# Tuning a minibinder against a bacterial rhodanese-like protein

The starting design is an 89-residue, three-helix minibinder, modelled against a bacterial rhodanese-like domain-containing protein. It rests mainly on the target's loops, with its second and third helices making most of the contacts.

Target sequence: MKTIPTIMMLLLGAVACAQPEAQKHTPSDVDYPGFVELTAEAEEHRKTHTVSLEDFIRLSKEKGTMILDTRSEKMYKAKHVKGAVHLNFSDFTADKLAKVIPSKDTRVLIYCNNNLDKDPYYFARKSAPLALNIPTFINLYGYGYKNVYELNALVPVVPDLGEKGPALEFEGTAVEASSTVKSKAE

Starting binder: MSVEEKNKILEELYRELVRKLKKLIKQVENGGDLEKIQKEFKKIQDEYEEAFRRYGDIGENEFSEEVLKLVDEIMRLAKELIAKFRAAE

This is the structural model for those sequences.
Amino acid sequence: MKTIPTIMMLLLGAVACAQPEAQKHTPSDVDYPGFVELTAEAEEHRKTHTVSLEDFIRLSKEKGTMILDTRSEKMYKAKHVKGAVHLNFSDFTADKLAKVIPSKDTRVLIYCNNNLDKDPYYFARKSAPLALNIPTFINLYGYGYKNVYELNALVPVVPDLGEKGPALEFEGTAVEASSTVKSKAE
Amino acid sequence: MSVEEKNKILEELYRELVRKLKKLIKQVENGGDLEKIQKEFKKIQDEYEEAFRRYGDIGENEFSEEVLKLVDEIMRLAKELIAKFRAAE
């Protein structure tokens, strides 16, 4: 293991003996007033960019539309809405978004834990103002992916008996392993 | 109550729910009373949620593999029941 170079140690010592300066480093590259303004713009945009469960499912089958899951890789691999593409929210950069979303005009459907009910083992409910859809929508909007639509429903992962209409389908190791084992046992 | 004790209780409770779901599926297959089956399924759903409420307040990485296997099987059986219930309606 290499120690700090002697030249670096001497320079640090010389700075310590000199009078302090107000700031020697470029401030961090963050913009809180810009984020507040962006959030307000995104919230206004969202008023016309939510979808019902029925529309979510219908649109998901159209070419040029994708479902984006921004949860952790572990939970995505375990269980996610069928056909969803993954990019962890913490990995959002312009370059990584461009690799996942074909163009700024691509219709992007988003969902999160707070859209899915009665499966807390894979879709743990978050506090409503902290739901992952919120930062996901704001960030997609801010990166220029404005053709984004948020699922605006709380949907049981397994529908109630007698429920009519389309239901979300799921895939992942939790679905595949259970299905494989049970089909052989029966 | 320890994490280990909570997991063992969840395992026992969920094994019973698996047995109950398999019985309901057979009742649908045998032409049983659909309204009664629907009411019994609702009770199973309530028991599933109550078990999580009482014993599931642990870290997400602290559920045993057996608990997660049972959860996955409960979900699969519930989907099977729904499909057969709709076919019988």
């Amino acid at each position: 293991m290499k120690t700090i170079p002697t030249i670096m140690m001497l320079l640090l010592g010389a700075v310590a003996c000199a009078q302090p300066e107000a700031q020697k480093h470029t401030p961090s590259d963050v913009d809180y007033p810009g984020f507040v303004e962006l959030t307000a713009e995104a919230e206004e945009h969202r008023k016309t960019h939510t979808v019902s469960l029925e529309d979510f499912i219908r649109l998901s089958k159209e070419k040029g539309t994708m479902i984006l899951d921004t949860r952790s890789e572990k939970m995505y691999k375990a269980k996610h809405v069928k056909g969803a593409v993954h990019l962890n929210f913490s990995d959002f950069t312009a370059d990584k978004l461009a690799k996942v979303i074909p163009s700024k005009d691509t219709r992007v459907l988003i969902y999160c834990n707070n859209n899915l009910d009665k499966d807390p083992y894979y879709f743990a409910r978050k506090s409503a103002p902290l739901a992952l859809n919120i930062p996901t929508f704001i960030n997609l909007y801010g990166y220029g992916y404005k053709n984004v639509y948020e699922l605006n429903a709380l949907v049981p992962v397994v529908p109630d008996l007698g429920e009519k209409g389309p239901a979300l389908e799921f895939e992942g190791t939790a679905v595949e392993a259970s299905s494989t084992v049970k089909s052989k046992a029966e | 109550m320890s994490v280990e004790e909570k997991n063992k209780i969840l395992e026992e409770l969920y094994r019973e729910l698996v047995r109950k779901l398999k019985k309901l599926i057979k009742q649908v297959e045998n032409g049983g009373d659909l309204e009664k089956i629907q009411k019994e399924f609702k009770k199973i759903q309530d028991e599933y949620e109550e078990a999580f409420r009482r014993y599931g307040d642990i870290g997400e990485n602290e559920f045993s593999e057996e608990v997660l296997k049972l959860v996955d099987e409960i979900m699969r059986l519930a989907k099977e029941l729904i499909a057969k219930f709709r076919a019988a309606e």

On one side, binder residues Y14, Y48, F52, F63, L68 and V71 gather around target Y121. On the other, binder residues Q38, F41, L81, I82 and F85 surround target L161. Residues numbered above 100 always belong to the target, and lower numbers are the binder's unless stated otherwise.

All structures and binding effects here are computed, not measured. Each candidate is built from and compared with the current lead, which is initially the starting design.

## F41L + Y48L

F41L + Y48L, both in helix 2, makes a far poorer predicted binder. L41 still touches target L161, but L48 loses the tyrosine's packing against Y121. A leucine may be too short to replace that ring, although the change at 41 could share the blame. The pair is dropped.

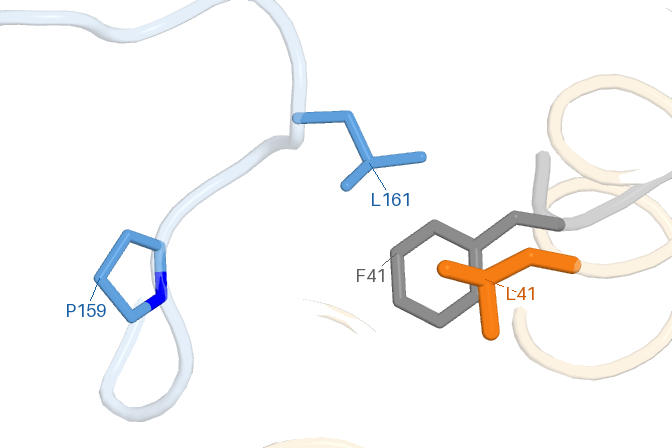
F41L beside target P159 and L161, with the old side chain in gray, the new one in orange and target residues in blue. Here and below, any dashes link polar atoms that lie close in one sampled model; the text goes by what most predictions agree on, which may be fewer bonds.

## F85I

The predicted effect of F85I is neutral, so the current lead stays. Late in helix 3, isoleucine meets target L161 as phenylalanine does. Q38 loses its hydrogen bond to the target backbone while R86 gains one, which may even things out.

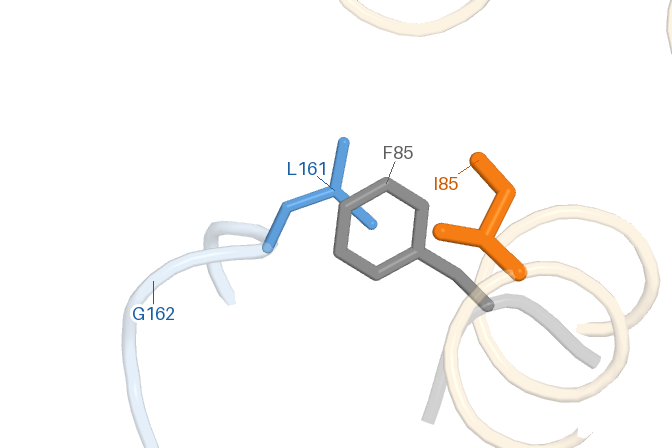
F85I with target L161 and G162.

## D72Y + F85W

D72Y + F85W, both in helix 3, brings a large predicted loss and is set aside. D72 hydrogen-bonds to target Y122, whereas the bulkier tyrosine lies against A177 and S178, bonding to the latter's backbone. W85 keeps L161 and adds G162, but L81 loses touch with L161. Either the missing Y122 bond or crowding by tryptophan could be responsible.

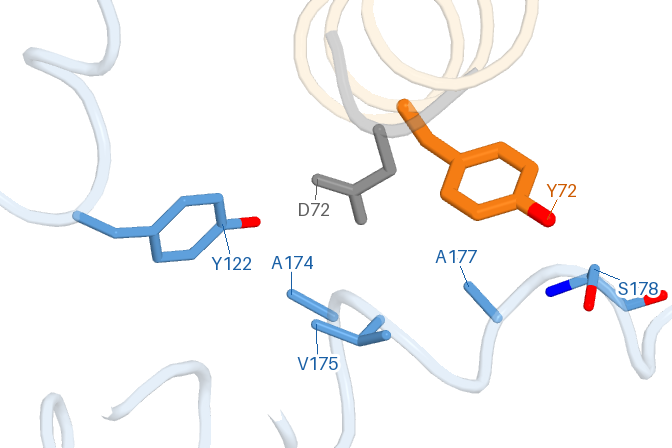
D72Y among target Y122, A174, A177 and S178.

## F41I + R76Y

For F41I + R76Y, the predicted effect is strongly negative, and neither change is kept. I41 still meets target L161, but Q38 loses its hydrogen bond to that residue and L81 its packing. On helix 3, Y76 retains the arginine's contacts with S178 and K182 and adds S179. A disturbed fit around L161 is a plausible cause, though neither change is tested alone.

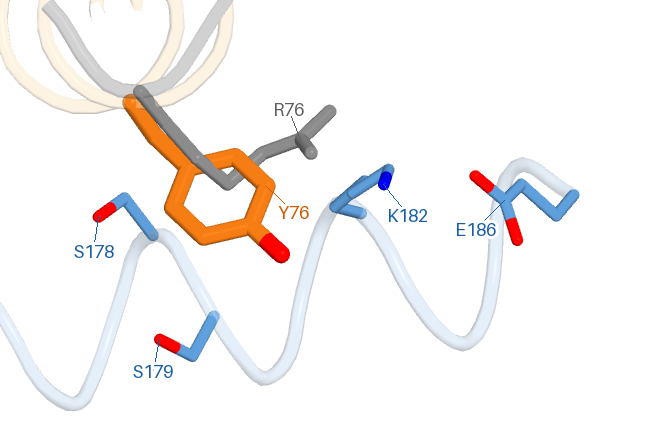
R76Y near target S178, S179 and K182.

## E73S

E73S leaves predicted binding about where it was and is not adopted. The helix 3 glutamate forms a salt bridge with target K182, while serine finds no lasting partner. That bridge seems to contribute little, as is common when water competes for charged groups.

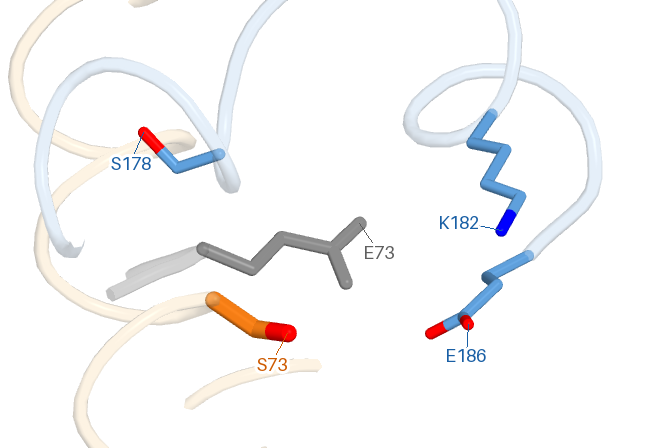
E73S with target S178, K182 and E186.

## K79I + L81Q

K79I + L81Q is a much poorer predicted binder and is discarded. In the current lead, these helix 3 residues graze target V158 and rest against L161, respectively. The candidate cannot be placed reliably on the target, so its contacts are unknown. A polar glutamine may suit the greasy surroundings of L161 badly, but that is only a chemical inference.

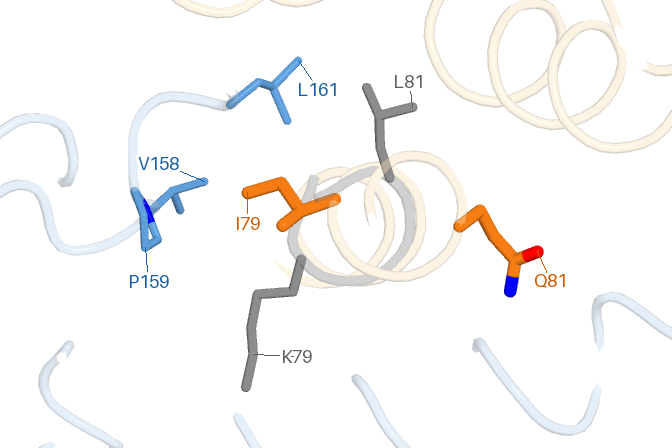
K79I + L81Q with target V158, P159 and L161.

## E89D

E89D makes no real difference to predicted binding, and the current lead stands. The binder's last residue only brushes target G162, and the shorter aspartate has no consistent contact. Q38 again loses its hydrogen bond to L161, suggesting that this bond is dispensable.

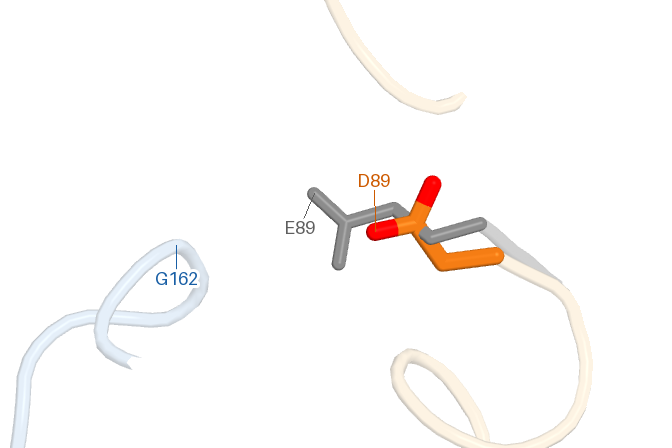
E89D next to target G162.

## R76K

With R76K, the predicted effect is again neutral, so arginine stays. It lies against target S178 and K182, putting two positive charges close together, while lysine merely skims S178 and S179. Lost packing and eased repulsion may offset each other.

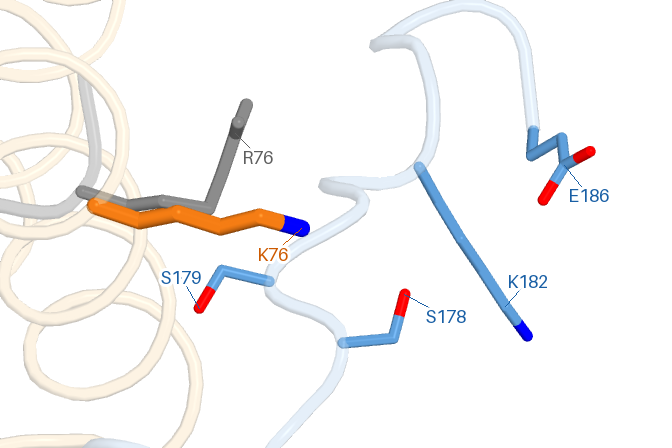
R76K alongside target S178, S179 and K182.

## Y48W + M75Y

Y48W + M75Y is a better predicted binder and becomes the current lead. W48 keeps the packing against target Y121 and adds a hydrogen bond to the K118 backbone. On helix 3, Y75 trades methionine's contact with D119 for the target's K79, V157, V158 and V175. A broad ring plausibly suits this valine-rich patch, though the gain belongs to the pair. Salt bridges also appear from binder K79 to E169 and from E89 to K164.

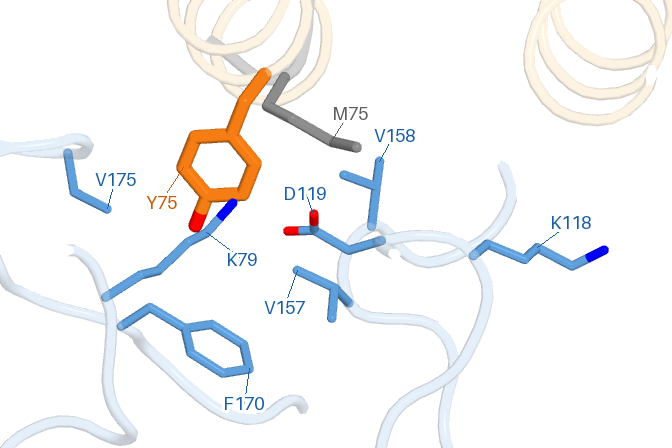
Binder M75Y among the target's K79, D119, V157, V158 and V175.

## E49D + L81Y

A large predicted loss follows from E49D + L81Y, which is not kept. On helix 2, aspartate preserves the packing and salt bridge that E49 now makes with target K118. Y81 still touches L161, but F41 no longer does, and F85 loses G162. The tyrosine may crowd its neighbours, although a cost from shortening residue 49 cannot be excluded.

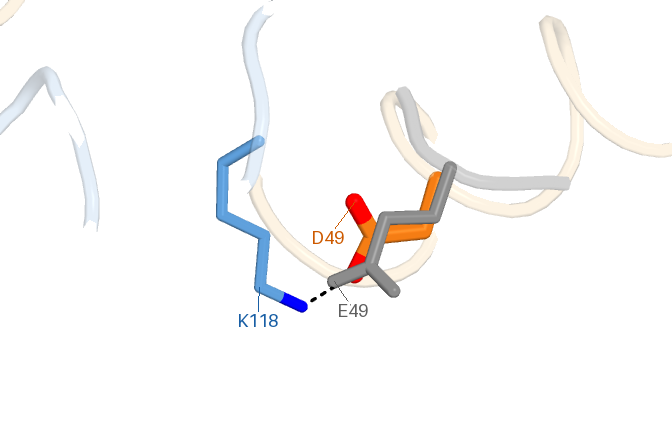
E49D beside target K118.

## E49M

E49M yields a predicted gain and joins the current lead. Methionine gives up the salt bridge to target K118 but still lies against that residue and also reaches P120. Elsewhere, D72 regains its packing with Y122. This single change suggests that nonpolar contact with the proline ring and lysine's carbon chain is worth more here than pairing charges.

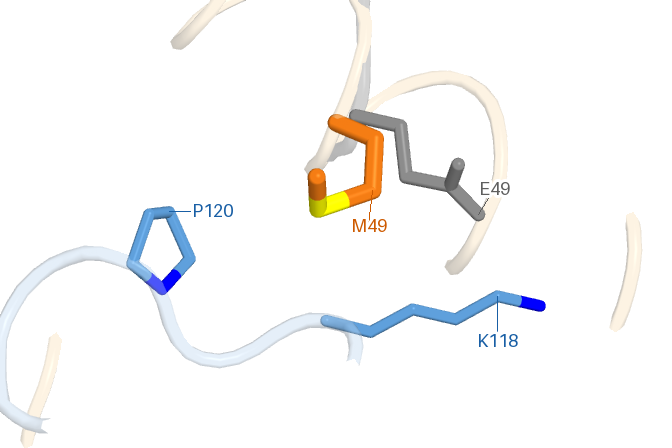
E49M with target K118 and P120.

## K42S + F85I

K42S + F85I is a poorer predicted binder and is dropped. Serine removes a faint helix 2 contact with target D160, and I85 keeps L161 but loses G162. F85I was neutral earlier, so the cost may come from K42S or from the G162 packing that F85 has since acquired.

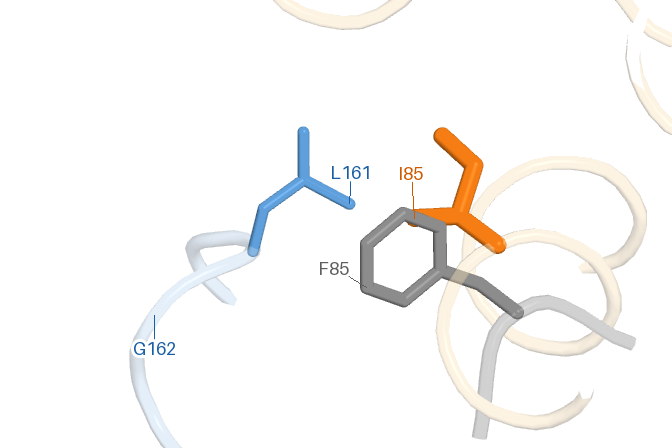
F85I beside target L161 and G162.

## R76V + E80D

Predicted binding holds level with R76V + E80D, leaving the current lead in place. Valine touches target S178, replacing arginine's contact with A177 and hydrogen bond to the A174 backbone. Further along helix 3, neither acid at 80 engages the target steadily. Y14 lets go of Y121, but new contacts from W48 and E60 may compensate.

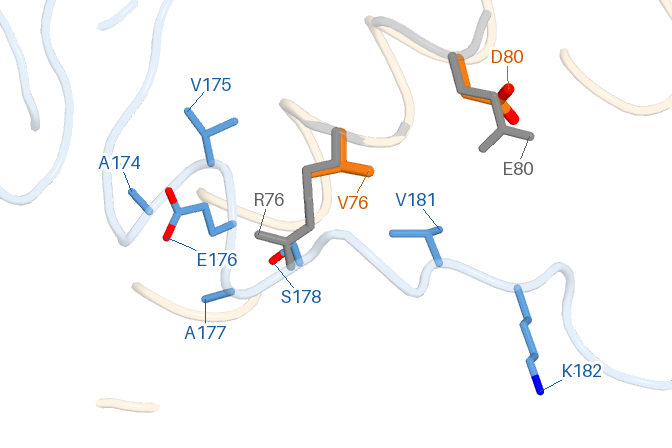
R76V + E80D near target A174, A177, S178 and K182.

## A78E

A78E produces neither a predicted gain nor a loss, so alanine stays. Both side chains reach target V158 from helix 3. Glutamate may offer its carbon stem to the valine while holding its charge toward water.

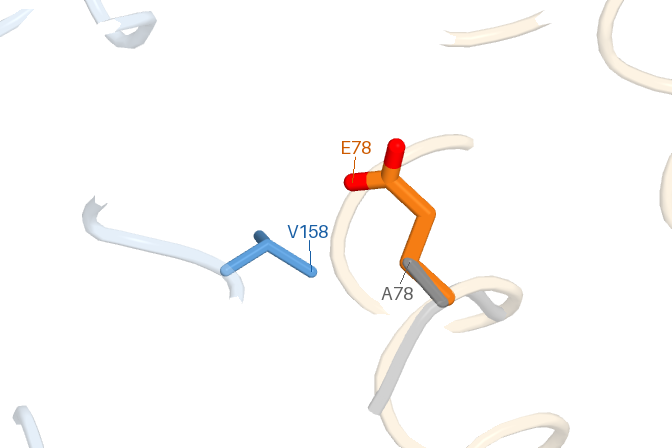
A78E next to target V158.

## M49E + F85L

The predicted effect of M49E + F85L is strongly negative, and the pair is rejected. Glutamate restores the salt bridge with target K118 but gives up P120, while L85 keeps L161 and loses G162. W48 also loses its backbone hydrogen bond to K118. Undoing the helpful methionine probably explains part of the drop, and the smaller residue at 85 may add to it.

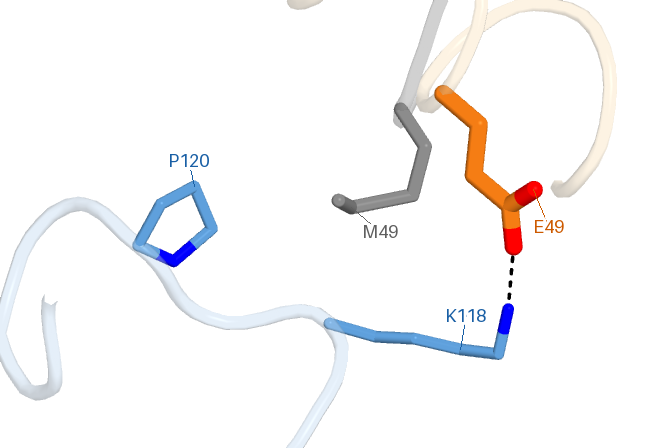
M49E with target K118 and P120.

## W48Y + I82V

W48Y + I82V gives a predicted gain and takes over as the current lead. The original tyrosine returns to 48, packing against target Y121 without tryptophan's bond to K118. On helix 3, valine keeps L161 but releases P159, and binder K79 settles against V158. Both changed residues lose contacts, so the contacts do not readily explain the improvement.

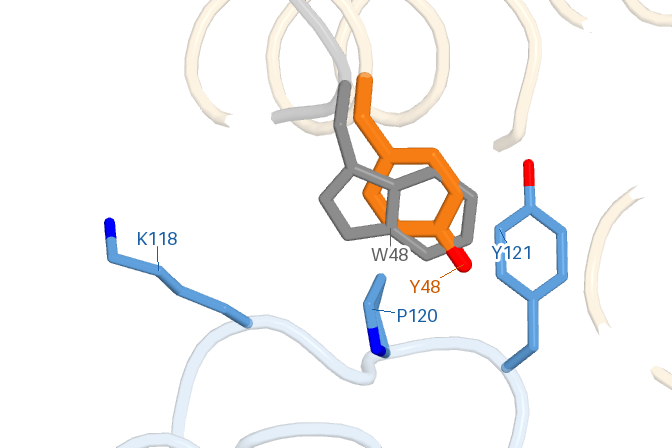
W48Y among target K118, P120 and Y121.

## Y14F + F52Y

Y14F + F52Y is about as good a predicted binder as the current lead and is not carried forward. Without its hydroxyl, residue 14 on helix 1 loses both its hydrogen bond and its packing with target Y121. On helix 2, Y52 keeps P120 and Y121 and adds a bond to the Y121 backbone. The two effects may cancel.

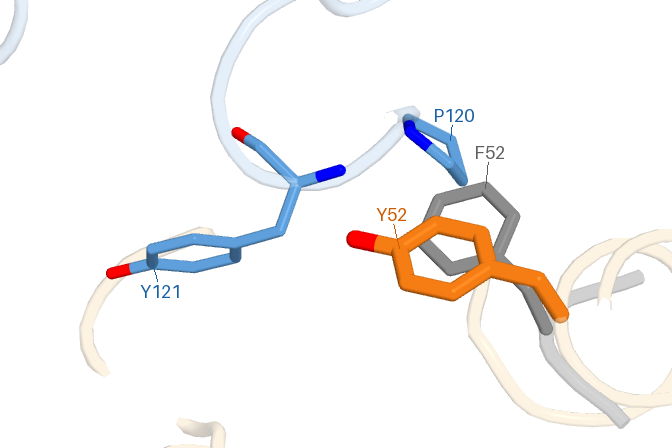
F52Y beside target P120 and Y121.

## R86K + E89D

R86K + E89D has essentially no predicted effect, so the current lead remains. Near the end of helix 3, lysine loses arginine's hydrogen bonds to the backbone of target E163 and G165, while D89 maintains the salt bridge with K164. Those hydrogen bonds appear to add little.

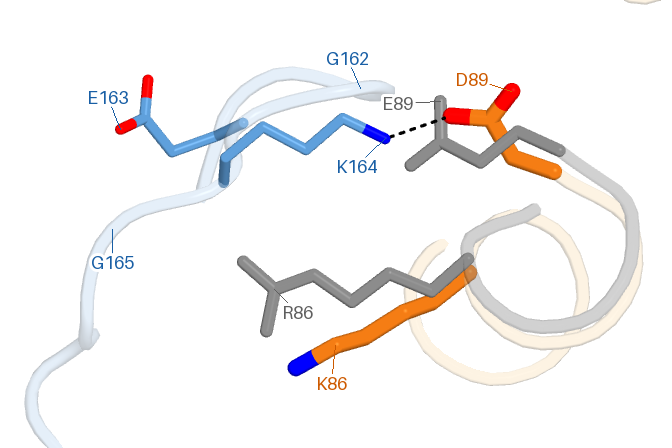
R86K + E89D with target G162, E163, K164 and G165.

## The final design

The best design overall comes from the W48Y + I82V candidate. With position 48 back to tyrosine, it differs from the start by E49M + M75Y + I82V. It is a far better predicted binder than the starting design, and its interface is modelled with confidence.

Final binder: MSVEEKNKILEELYRELVRKLKKLIKQVENGGDLEKIQKEFKKIQDEYMEAFRRYGDIGENEFSEEVLKLVDEIYRLAKELVAKFRAAE

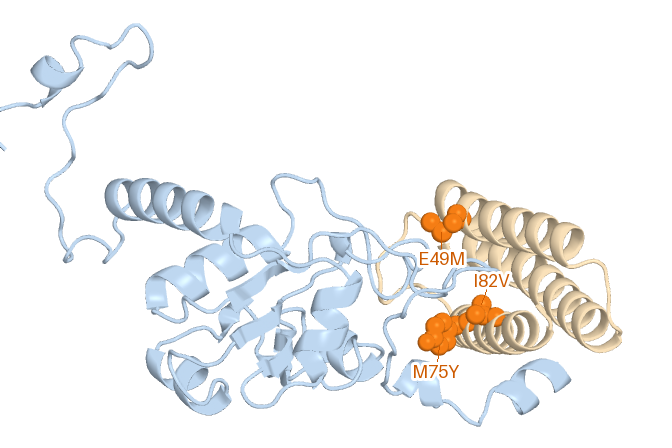
The whole final complex, with the target in pale blue, the binder in pale orange and side chains that differ from the start as orange spheres.

## What this target wants from a binder

The predictions favor hydrophobic cover for two target loops. Around P120 and Y121, that means aromatic rings at binder positions 48 and 52, with methionine in preference to an acid at 49. Around L161, the favored set is F41, L81, a compact V82 and F85. Between these sites, every improved design has a tyrosine at 75, which covers target V157, V158 and V175, and retains D72, the hydrogen-bond partner of Y122.

The predictions are more relaxed about positions 73, 76, 78, 80, 86 and 89, each of which accepts a substitution, sometimes at the expense of a salt bridge or hydrogen bond.

They argue against aliphatic replacements for the rings at 41 and 48, a polar or bulky residue at 81, and added bulk at 72 and 85. These warnings all come from paired changes, so they mark risky combinations more firmly than individual culprits.